User: How does this starting nanobody sit on Neoptera small nuclear ribonucleoprotein Sm D2?

Target: MALTKPKSEMSSEELQAREEEEFNTGPLSVLTHSVKNNTQVLINCRNNKKLLGRVKAFDRHCNMVLENVKEMWTEEPRPGKGKKKSKPVNKDRFIPKMFLRGDSVVLVVRNPINPSSK

Nanobody: QVQLVESGGGLVQAGGTLKLSCAASGSISDILISAWYRQAPGKQRELVASIIVFGYKQYADSVKGRFTISKDNAENTLYLRMNSLKPEDTAVYYCKAIGESDRREFLYWGQGTQVTVSS

Computed backbone of the complex, before any changes:
Amino acid sequence: MALTKPKSEMSSEELQAREEEEFNTGPLSVLTHSVKNNTQVLINCRNNKKLLGRVKAFDRHCNMVLENVKEMWTEEPRPGKGKKKSKPVNKDRFIPKMFLRGDSVVLVVRNPINPSSK
Amino acid sequence: QVQLVESGGGLVQAGGTLKLSCAASGSISDILISAWYRQAPGKQRELVASIIVFGYKQYADSVKGRFTISKDNAENTLYLRMNSLKPEDTAVYYCKAIGESDRREFLYWGQGTQVTVSS
């Protein structure tokens, strides 16, 4: 029988094991992989900023502690310096450590090639 | 919906150069990752090169120094310039894009273009 029993019939140890398996195989597994392997993820945020960094900890609500973060965004050129037709400028900055609220997260994608250090 | 169409493949002698193109058509959303993959006969598909937003580029060790990935955002076209080609580079090359629209991830693959490197 491959089916798991209902939660109402599980011991505390069984419930804890099931929750751990869900983090390893469920929709949050991309974050688990980053924590376990110290690999980068790319996070698209609601404020149109993108974060490339390593997940050090997270919870079931996608609140995260991130480290070695490259924060990236695009800015329009200033109007007083030139015409409105100038190309947008890509910007970034380094953030050694940050907390990210889960409600700010739109999408998380694994970096296909992740160096272990930066 | 987005379609990816590769071009520029073909037969080339070892030491030669090819430039692959991947044109994106349709409604383009916020593309987060663009990449080239390849698959040789009897092998698993492998990552060759990728660009993460703003042109942060990554390469497989087997192609570093020989291949260059680039992207023209104005034309929505991804390129792979392949120099010093070797017979082991023979494969079908695939373009991949990962993007976001309306808070949803979408993933697109091209149909592939054959690269054959003769000795």
């Amino acid at each position: 029988m491959a089916l798991t029993k209902p939660k109402s019939e599980m011991s505390s140890e069984e419930l804890q094991a099931r929750e751990e398996e869900e983090f390893n195989t469920g929709p949050l597994s991309v974050l688990t992989h980053s924590v376990k392997n110290n690999t980068q993820v790319l996070i698209n945020c609601r404020n149109n900023k993108k974060l490339l960094g390593r997940v050090k900890a997270f919870d079931r609500h996608c609140n995260m502690v991130l480290e070695n973060v490259k924060e990236m965004w695009t800015e329009e050129p200033r109007p007083g310096k030139g015409k409105k037709k100038s190309k947008p400028v890509n910007k970034d900055r380094f953030i050694p450590k940050m907390f990210l609220r889960g409600d700010s997260v739109v999408l998380v994608v694994r970096n296909p090639i992740n160096p272990s250090s930066k | 919906q987005v379609q990816l169409v590769e071009s520029g493949g073909g037969l080339v002698q070892a030491g030669g150069t090819l430039k692959l193109s991947c044109a994106a058509s349709g409604s383009i959303s916020d593309i987060l990752i663009s990449a080239w993959y390849r698959q040789a006969p009897g092998k698993q598909r492998e990552l060759v090169a990728s660009i993460i937003v703003f042109g942060y580029k990554q390469y497989a060790d087997s192609v570093k120094g020989r291949f260059t990935i680039s992207k023209d955002n104005a034309e929505n076209t991804l390129y792979l310039r392949m120099n010093s080609l070797k017979p082991e580079d023979t494969a079908v090359y695939y373009c991949k894009a990962i993007g976001e629209s309306d808070r949803r991830e979408f993933l697109y693959w091209g149909q592939g273009t054959q690269v054959t490197v003769s000795s």

Advisor: It has no reliably predicted placement. All structures and binding effects here are computed, not measured. Numbering is sequential along each chain, rather than by an antibody scheme. Every swap is in the binder, and each variant is compared with the parent sequence, the best design so far.

User: What happens with p.Ile52Asn, p.Tyr59Phe, p.Arg103His and p.Glu105Ala?

Advisor: The variant outperforms the start in silico and becomes the parent sequence. A defined pose emerges: Asn52 in CDR2 rests on target Leu42 and hydrogen-bonds to target Asn111, which isoleucine's side chain cannot do. Ala105 in CDR3 meets target Leu107, while Phe59 and His103 make no lasting contact. No swap can be credited alone.

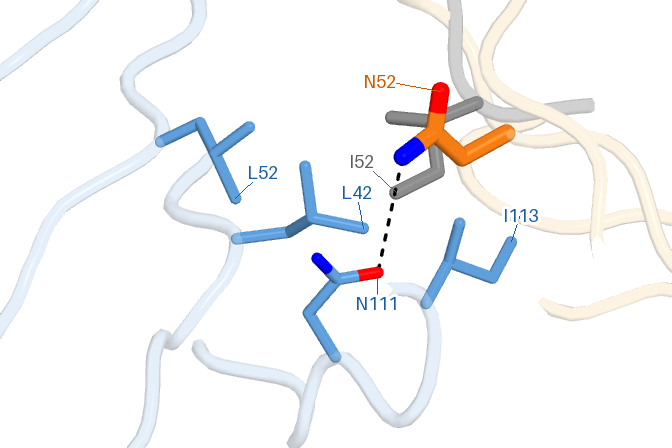
p.Ile52Asn near target Leu42 and Asn111, with the old side chain gray, the new orange and target residues blue. In every panel, a dashed line is a polar contact in that particular model; only those that persist from model to model count as bonds in the text.

User: And p.Leu32Pro, p.Phe54Leu and p.Tyr56Phe?

Advisor: They are computed to be strongly unfavorable, leaving no reliable pose. In the parent sequence, CDR1's Leu32 touches target Asn44, Lys50 and Leu107. CDR2's Phe54 nestles among target Leu42, Lys50, Leu51, Leu52, Lys70 and Met72, and Tyr56 hydrogen-bonds to target Lys70. A constrained backbone, lost ring or missing hydroxyl could each matter.

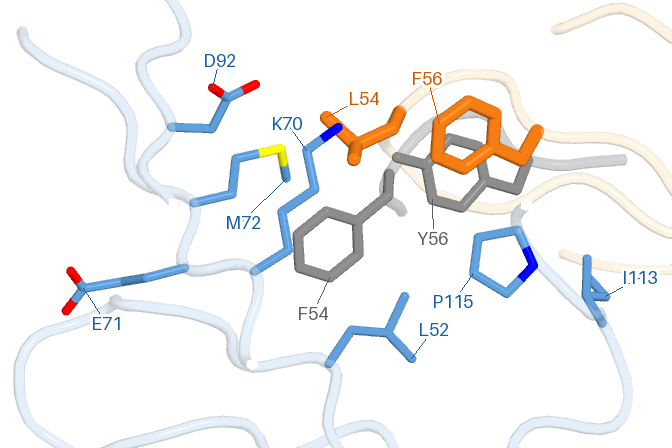
p.Phe54Leu and p.Tyr56Phe overlaid on the earlier pose, near target Leu52, Lys70 and Met72.

User: How about p.Asn52Leu, p.Phe54Met, p.Gln58Ile and p.Gly99Val?

Advisor: This set underperforms badly in silico, and its placement is uncertain. Position 52 loses its amide and 54 its ring. Gln58 in CDR2 originally contacts target Ile113, and Gly99 in CDR3 grazes target Leu107. Their separate effects are unresolved.

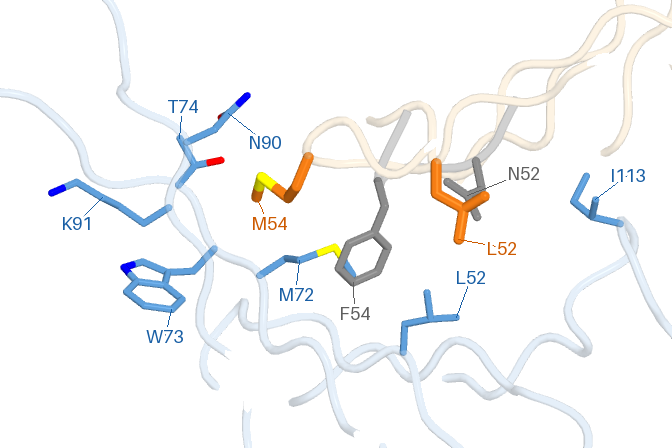
p.Phe54Met and p.Asn52Leu with target Leu52, Met72 and Ile113.

User: What does p.Tyr56Arg do alone?

Advisor: It is computed to be highly unfavorable, with no dependable pose. Tyr56 lies against target Leu52 and Pro115 while bonding to Lys70. Arginine probably fits that surface poorly and brings positive charge near the lysine.

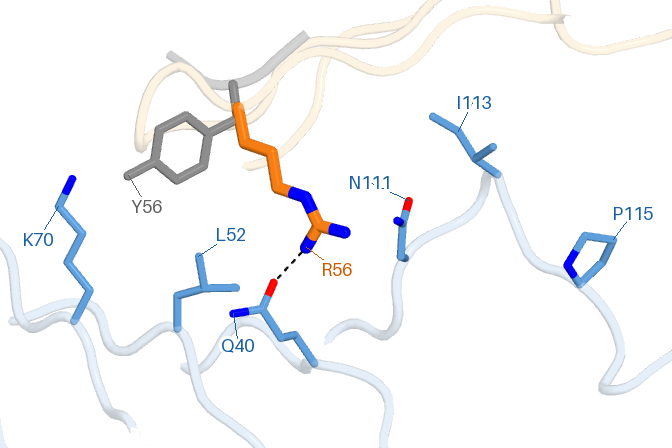
p.Tyr56Arg with target Leu52, Lys70 and Pro115.

User: What about p.Val53Ala, p.Tyr56Asn and p.Glu100Phe?

Advisor: Together they underperform heavily in silico, and the pose becomes unreliable. Smaller side chains may weaken Val53's packing on target Lys50 and Met72, along with Tyr56's contacts. In CDR3, phenylalanine cannot reproduce Glu100's hydrogen bond to target Asn44.

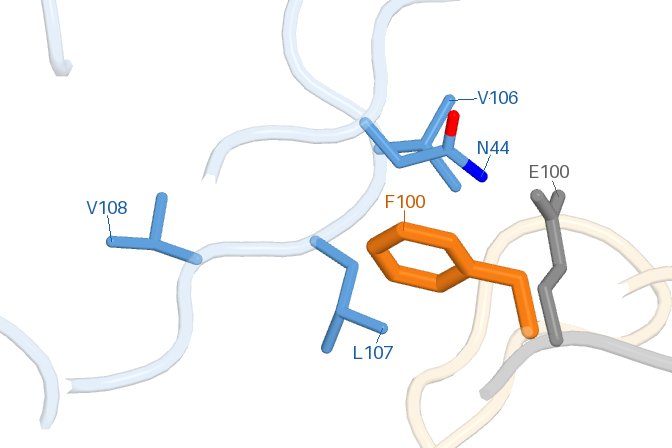
p.Glu100Phe overlaid on the earlier pose, near target Asn44 and Leu107.

User: And p.Phe54Asn by itself?

Advisor: The computed effect is sharply unfavorable, and no clear pose remains. A small polar amide likely cannot cover the target's leucines, methionine and lysine carbon chains as the ring does.

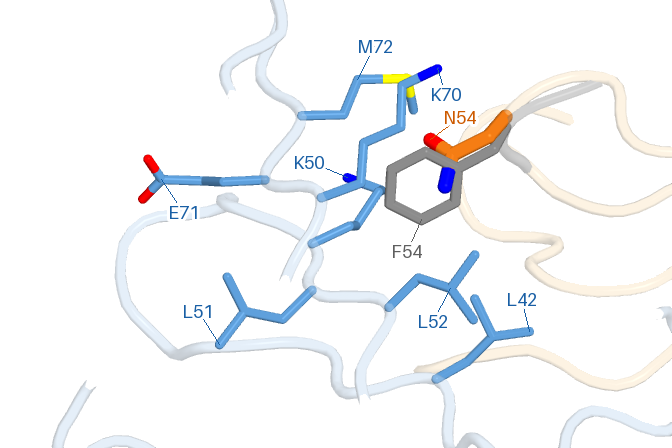
p.Phe54Asn overlaid on the earlier pose, among target Leu42, Leu52 and Met72.

User: How do p.Ser50Arg, p.Asn52Arg, p.Phe54Ser and p.Glu100Leu fare?

Advisor: They roughly tie in silico, so the parent sequence stays. However, the binder sits differently, giving up these positions' old contacts. Arg50 brushes target Gln16, and Arg52 brushes target Gln16, Glu19 and Glu20. Ser54 meets target Phe23 and Phe58, with a backbone-to-backbone hydrogen bond to the latter, while Leu100 touches target Ala17 and Glu21. The tie therefore doesn't show that the original site tolerates these swaps.

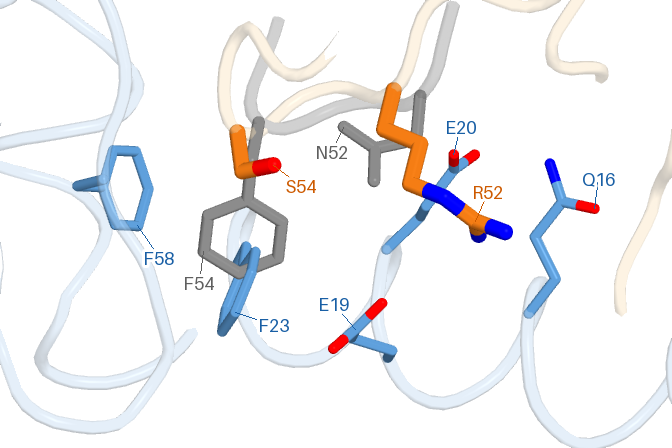
p.Phe54Ser and p.Asn52Arg near target Glu19, Phe23 and Phe58, with the old binder overlaid on the new pose.

User: What about p.Phe54Gln?

Advisor: It underperforms by a wide margin in silico, without a settled pose. Glutamine reaches farther than asparagine, but apparently still cannot replace the ring's nonpolar surface.

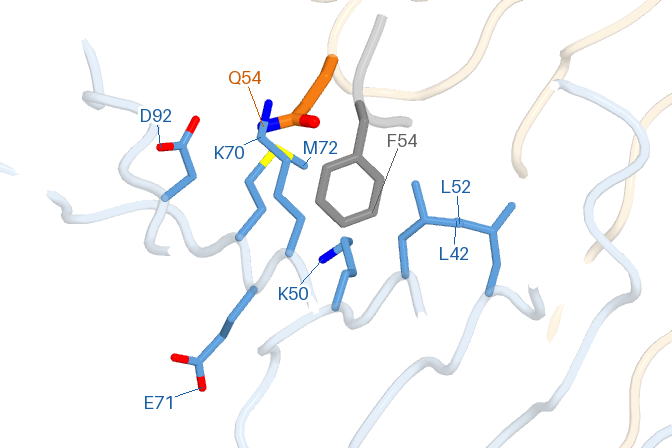
p.Phe54Gln overlaid on the earlier pose, among target Leu42, Lys70 and Met72.

User: And p.Asp30Gln, p.Ile33Val and p.Ile51Tyr?

Advisor: These are computed to be unfavorable, and the placement is doubtful. In CDR1, neutral glutamine cannot keep Asp30's salt bridge to target Lys50, and valine shortens Ile33, which leans on target Leu42 and Val109. Ile51 has no stable target contact to lose.

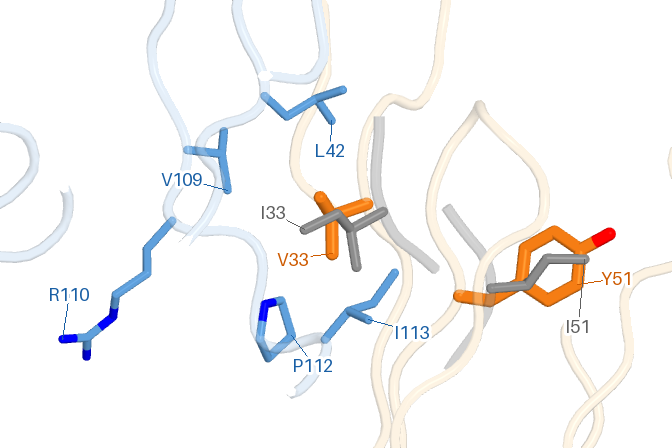
p.Ile33Val and p.Ile51Tyr with target Leu42, Val109 and Pro112.

User: What comes of p.Asn52Tyr, p.Val53Trp and p.Glu100Asn?

Advisor: In silico, the variant greatly underperforms and lacks a trustworthy pose. Bulky rings may crowd CDR2 against the target, while the shorter Asn100 may not reach target Asn44.

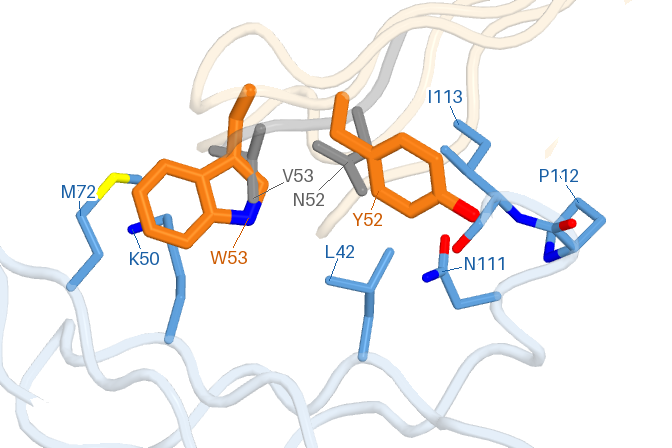
p.Val53Trp and p.Asn52Tyr overlaid on the earlier pose, near target Lys50, Met72 and Asn111.

User: And p.Asn52Trp alone?

Advisor: It is computed to be very unfavorable, with no firm placement. Tryptophan is probably too large for the spot where asparagine touches target Leu42 and bonds to Asn111.

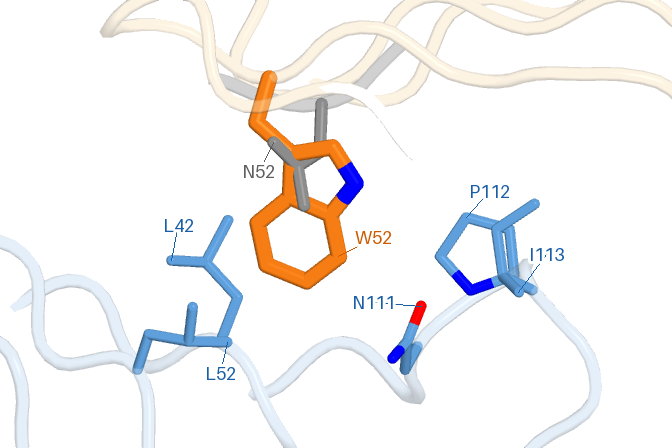
p.Asn52Trp with target Leu42, Asn111 and Pro112.

User: What about p.Asn52Thr?

Advisor: Threonine underperforms in silico, though a pose survives. It touches target Leu42 and Pro112 but loses the bond to Asn111. Binder Tyr56 gains contact with target Ile113, while binder Ala105 leaves target Leu107. Being small and polar seems insufficient without the amide's geometry.

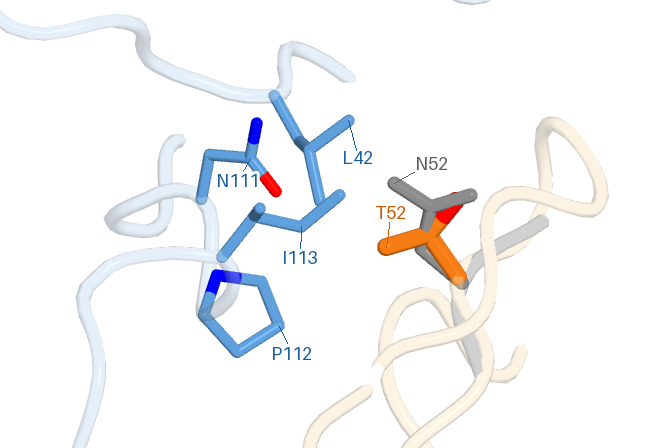
p.Asn52Thr with target Leu42, Asn111 and Pro112.

User: How about p.Ser50Gly, p.Phe54Tyr, p.Tyr56Leu and p.Gly99Asn?

Advisor: The combination is computed to be markedly unfavorable, and the pose is unresolved. Ser50 and Gly99 only skim the target in the parent sequence. Likelier causes are the hydroxyl added at 54 or the ring and hydrogen bond lost at 56, though neither is isolated.

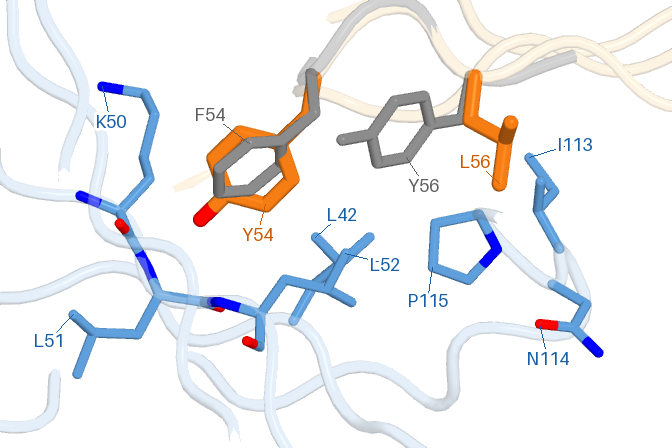
p.Phe54Tyr and p.Tyr56Leu overlaid on the earlier pose, near target Leu42, Leu52 and Pro115.

User: What does p.Gln58Ile do alone?

Advisor: It outperforms by a large margin in silico and joins the parent sequence. Where glutamine touches just target Ile113, isoleucine lies along Pro112, Ile113 and Asn114. The framework engages too: binder Leu47 meets target Pro115, and binder Asp61 hydrogen-bonds to target Ser116. A branched nonpolar side chain seems to suit this loop, a benefit evidently masked by the accompanying swaps earlier.

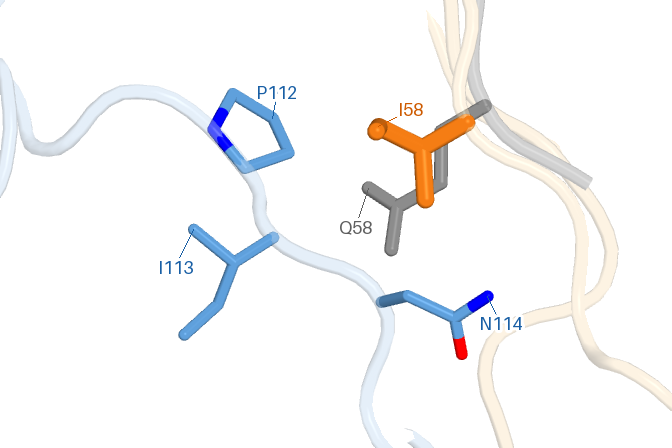
p.Gln58Ile with target Pro112, Ile113 and Asn114.

User: And p.Asp30Arg?

Advisor: The variant underperforms severely in silico, losing any reliable pose. Arginine replaces the salt bridge to target Lys50 with a like charge, which probably repels it.

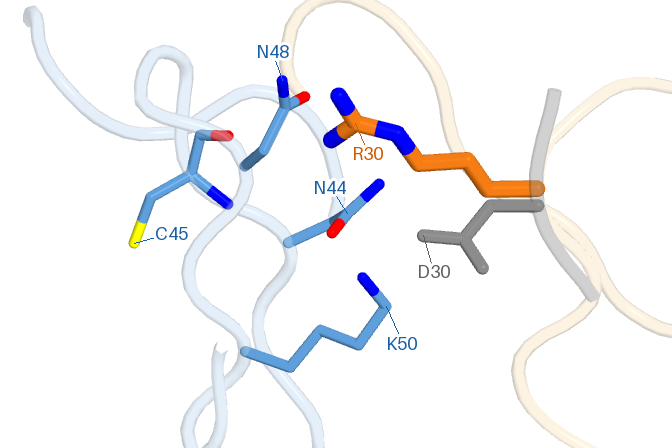
p.Asp30Arg overlaid on the earlier pose, near target Asn48 and Lys50.

User: What about p.Gly99Leu, p.Asp102Arg and p.Phe106Tyr?

Advisor: This CDR3 trio is computed to be favorable and is carried forward. None of the new residues holds a steady target contact, so the cause is unclear and may be indirect. Elsewhere, binder Leu32 trades target Asn44 and Leu107 for Leu42, which binder Ile33 leaves. Binder Ala60 gains target Pro115, and binder Glu100 gains target Leu107.

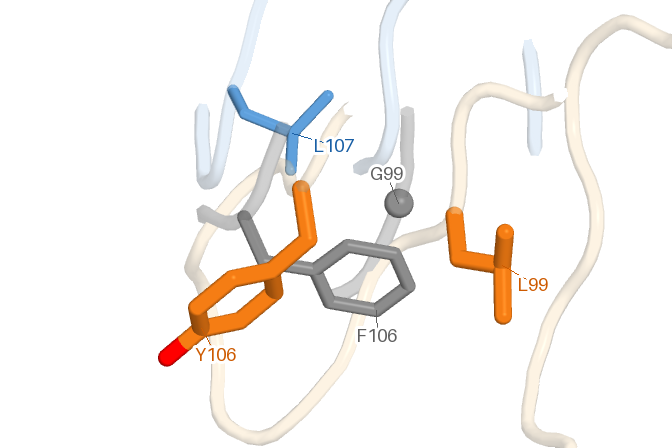
p.Gly99Leu and p.Phe106Tyr with target Leu107.

User: And p.Asn52Ile, p.Phe59Tyr, p.Ser101Arg and p.His103Arg?

Advisor: They are computed to be deeply unfavorable, with no convincing pose. Isoleucine forfeits Asn52's bond to target Asn111, and arginine replaces His103, which now rests on target Val106. Phe59 only grazes target Asn114, and Ser101 has no steady partner. The lost bond is a plausible contributor.

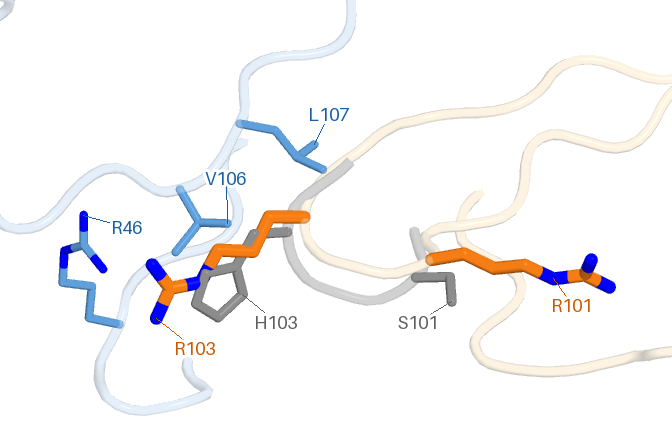
p.His103Arg and p.Ser101Arg with target Arg46, Val106 and Leu107.

User: Which design is best overall?

Advisor: It combines p.Ile52Asn, p.Gln58Ile, p.Tyr59Phe, p.Gly99Leu, p.Asp102Arg, p.Arg103His, p.Glu105Ala and p.Phe106Tyr. It far outperforms the start in silico, with a moderately confident predicted interface.

Final sequence: QVQLVESGGGLVQAGGTLKLSCAASGSISDILISAWYRQAPGKQRELVASINVFGYKIFADSVKGRFTISKDNAENTLYLRMNSLKPEDTAVYYCKAILESRHRAYLYWGQGTQVTVSS

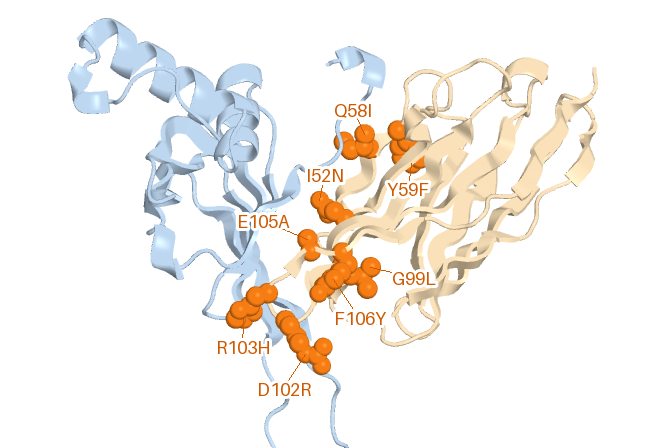
The final complex, target pale blue and binder pale orange, with side chains changed from the start as orange spheres.

User: What does this target want from a binder?

Advisor: In this pose, the predictions favor a CDR2-centered interface. Phe54 supplies a nonpolar ring for the target strands around Leu42, Leu52 and Met72, supported by binder Val53 and Leu32. Asn52 offers a compact amide to target Asn111, and Asp30 a negative charge to target Lys50. Ile58 provides nonpolar packing on target Ile113 and Asn114, with framework Leu47, Ala60 and Asp61 extending the interface to target Pro115 and Ser116. Binder Glu100 and His103 touch target Leu107 and Val106. Tyr56 is worth keeping, though it shows no steady contact in the final model.

The predictions argue against polar amides at binder position 54, tryptophan or threonine at 52, and arginine at 30 or 56.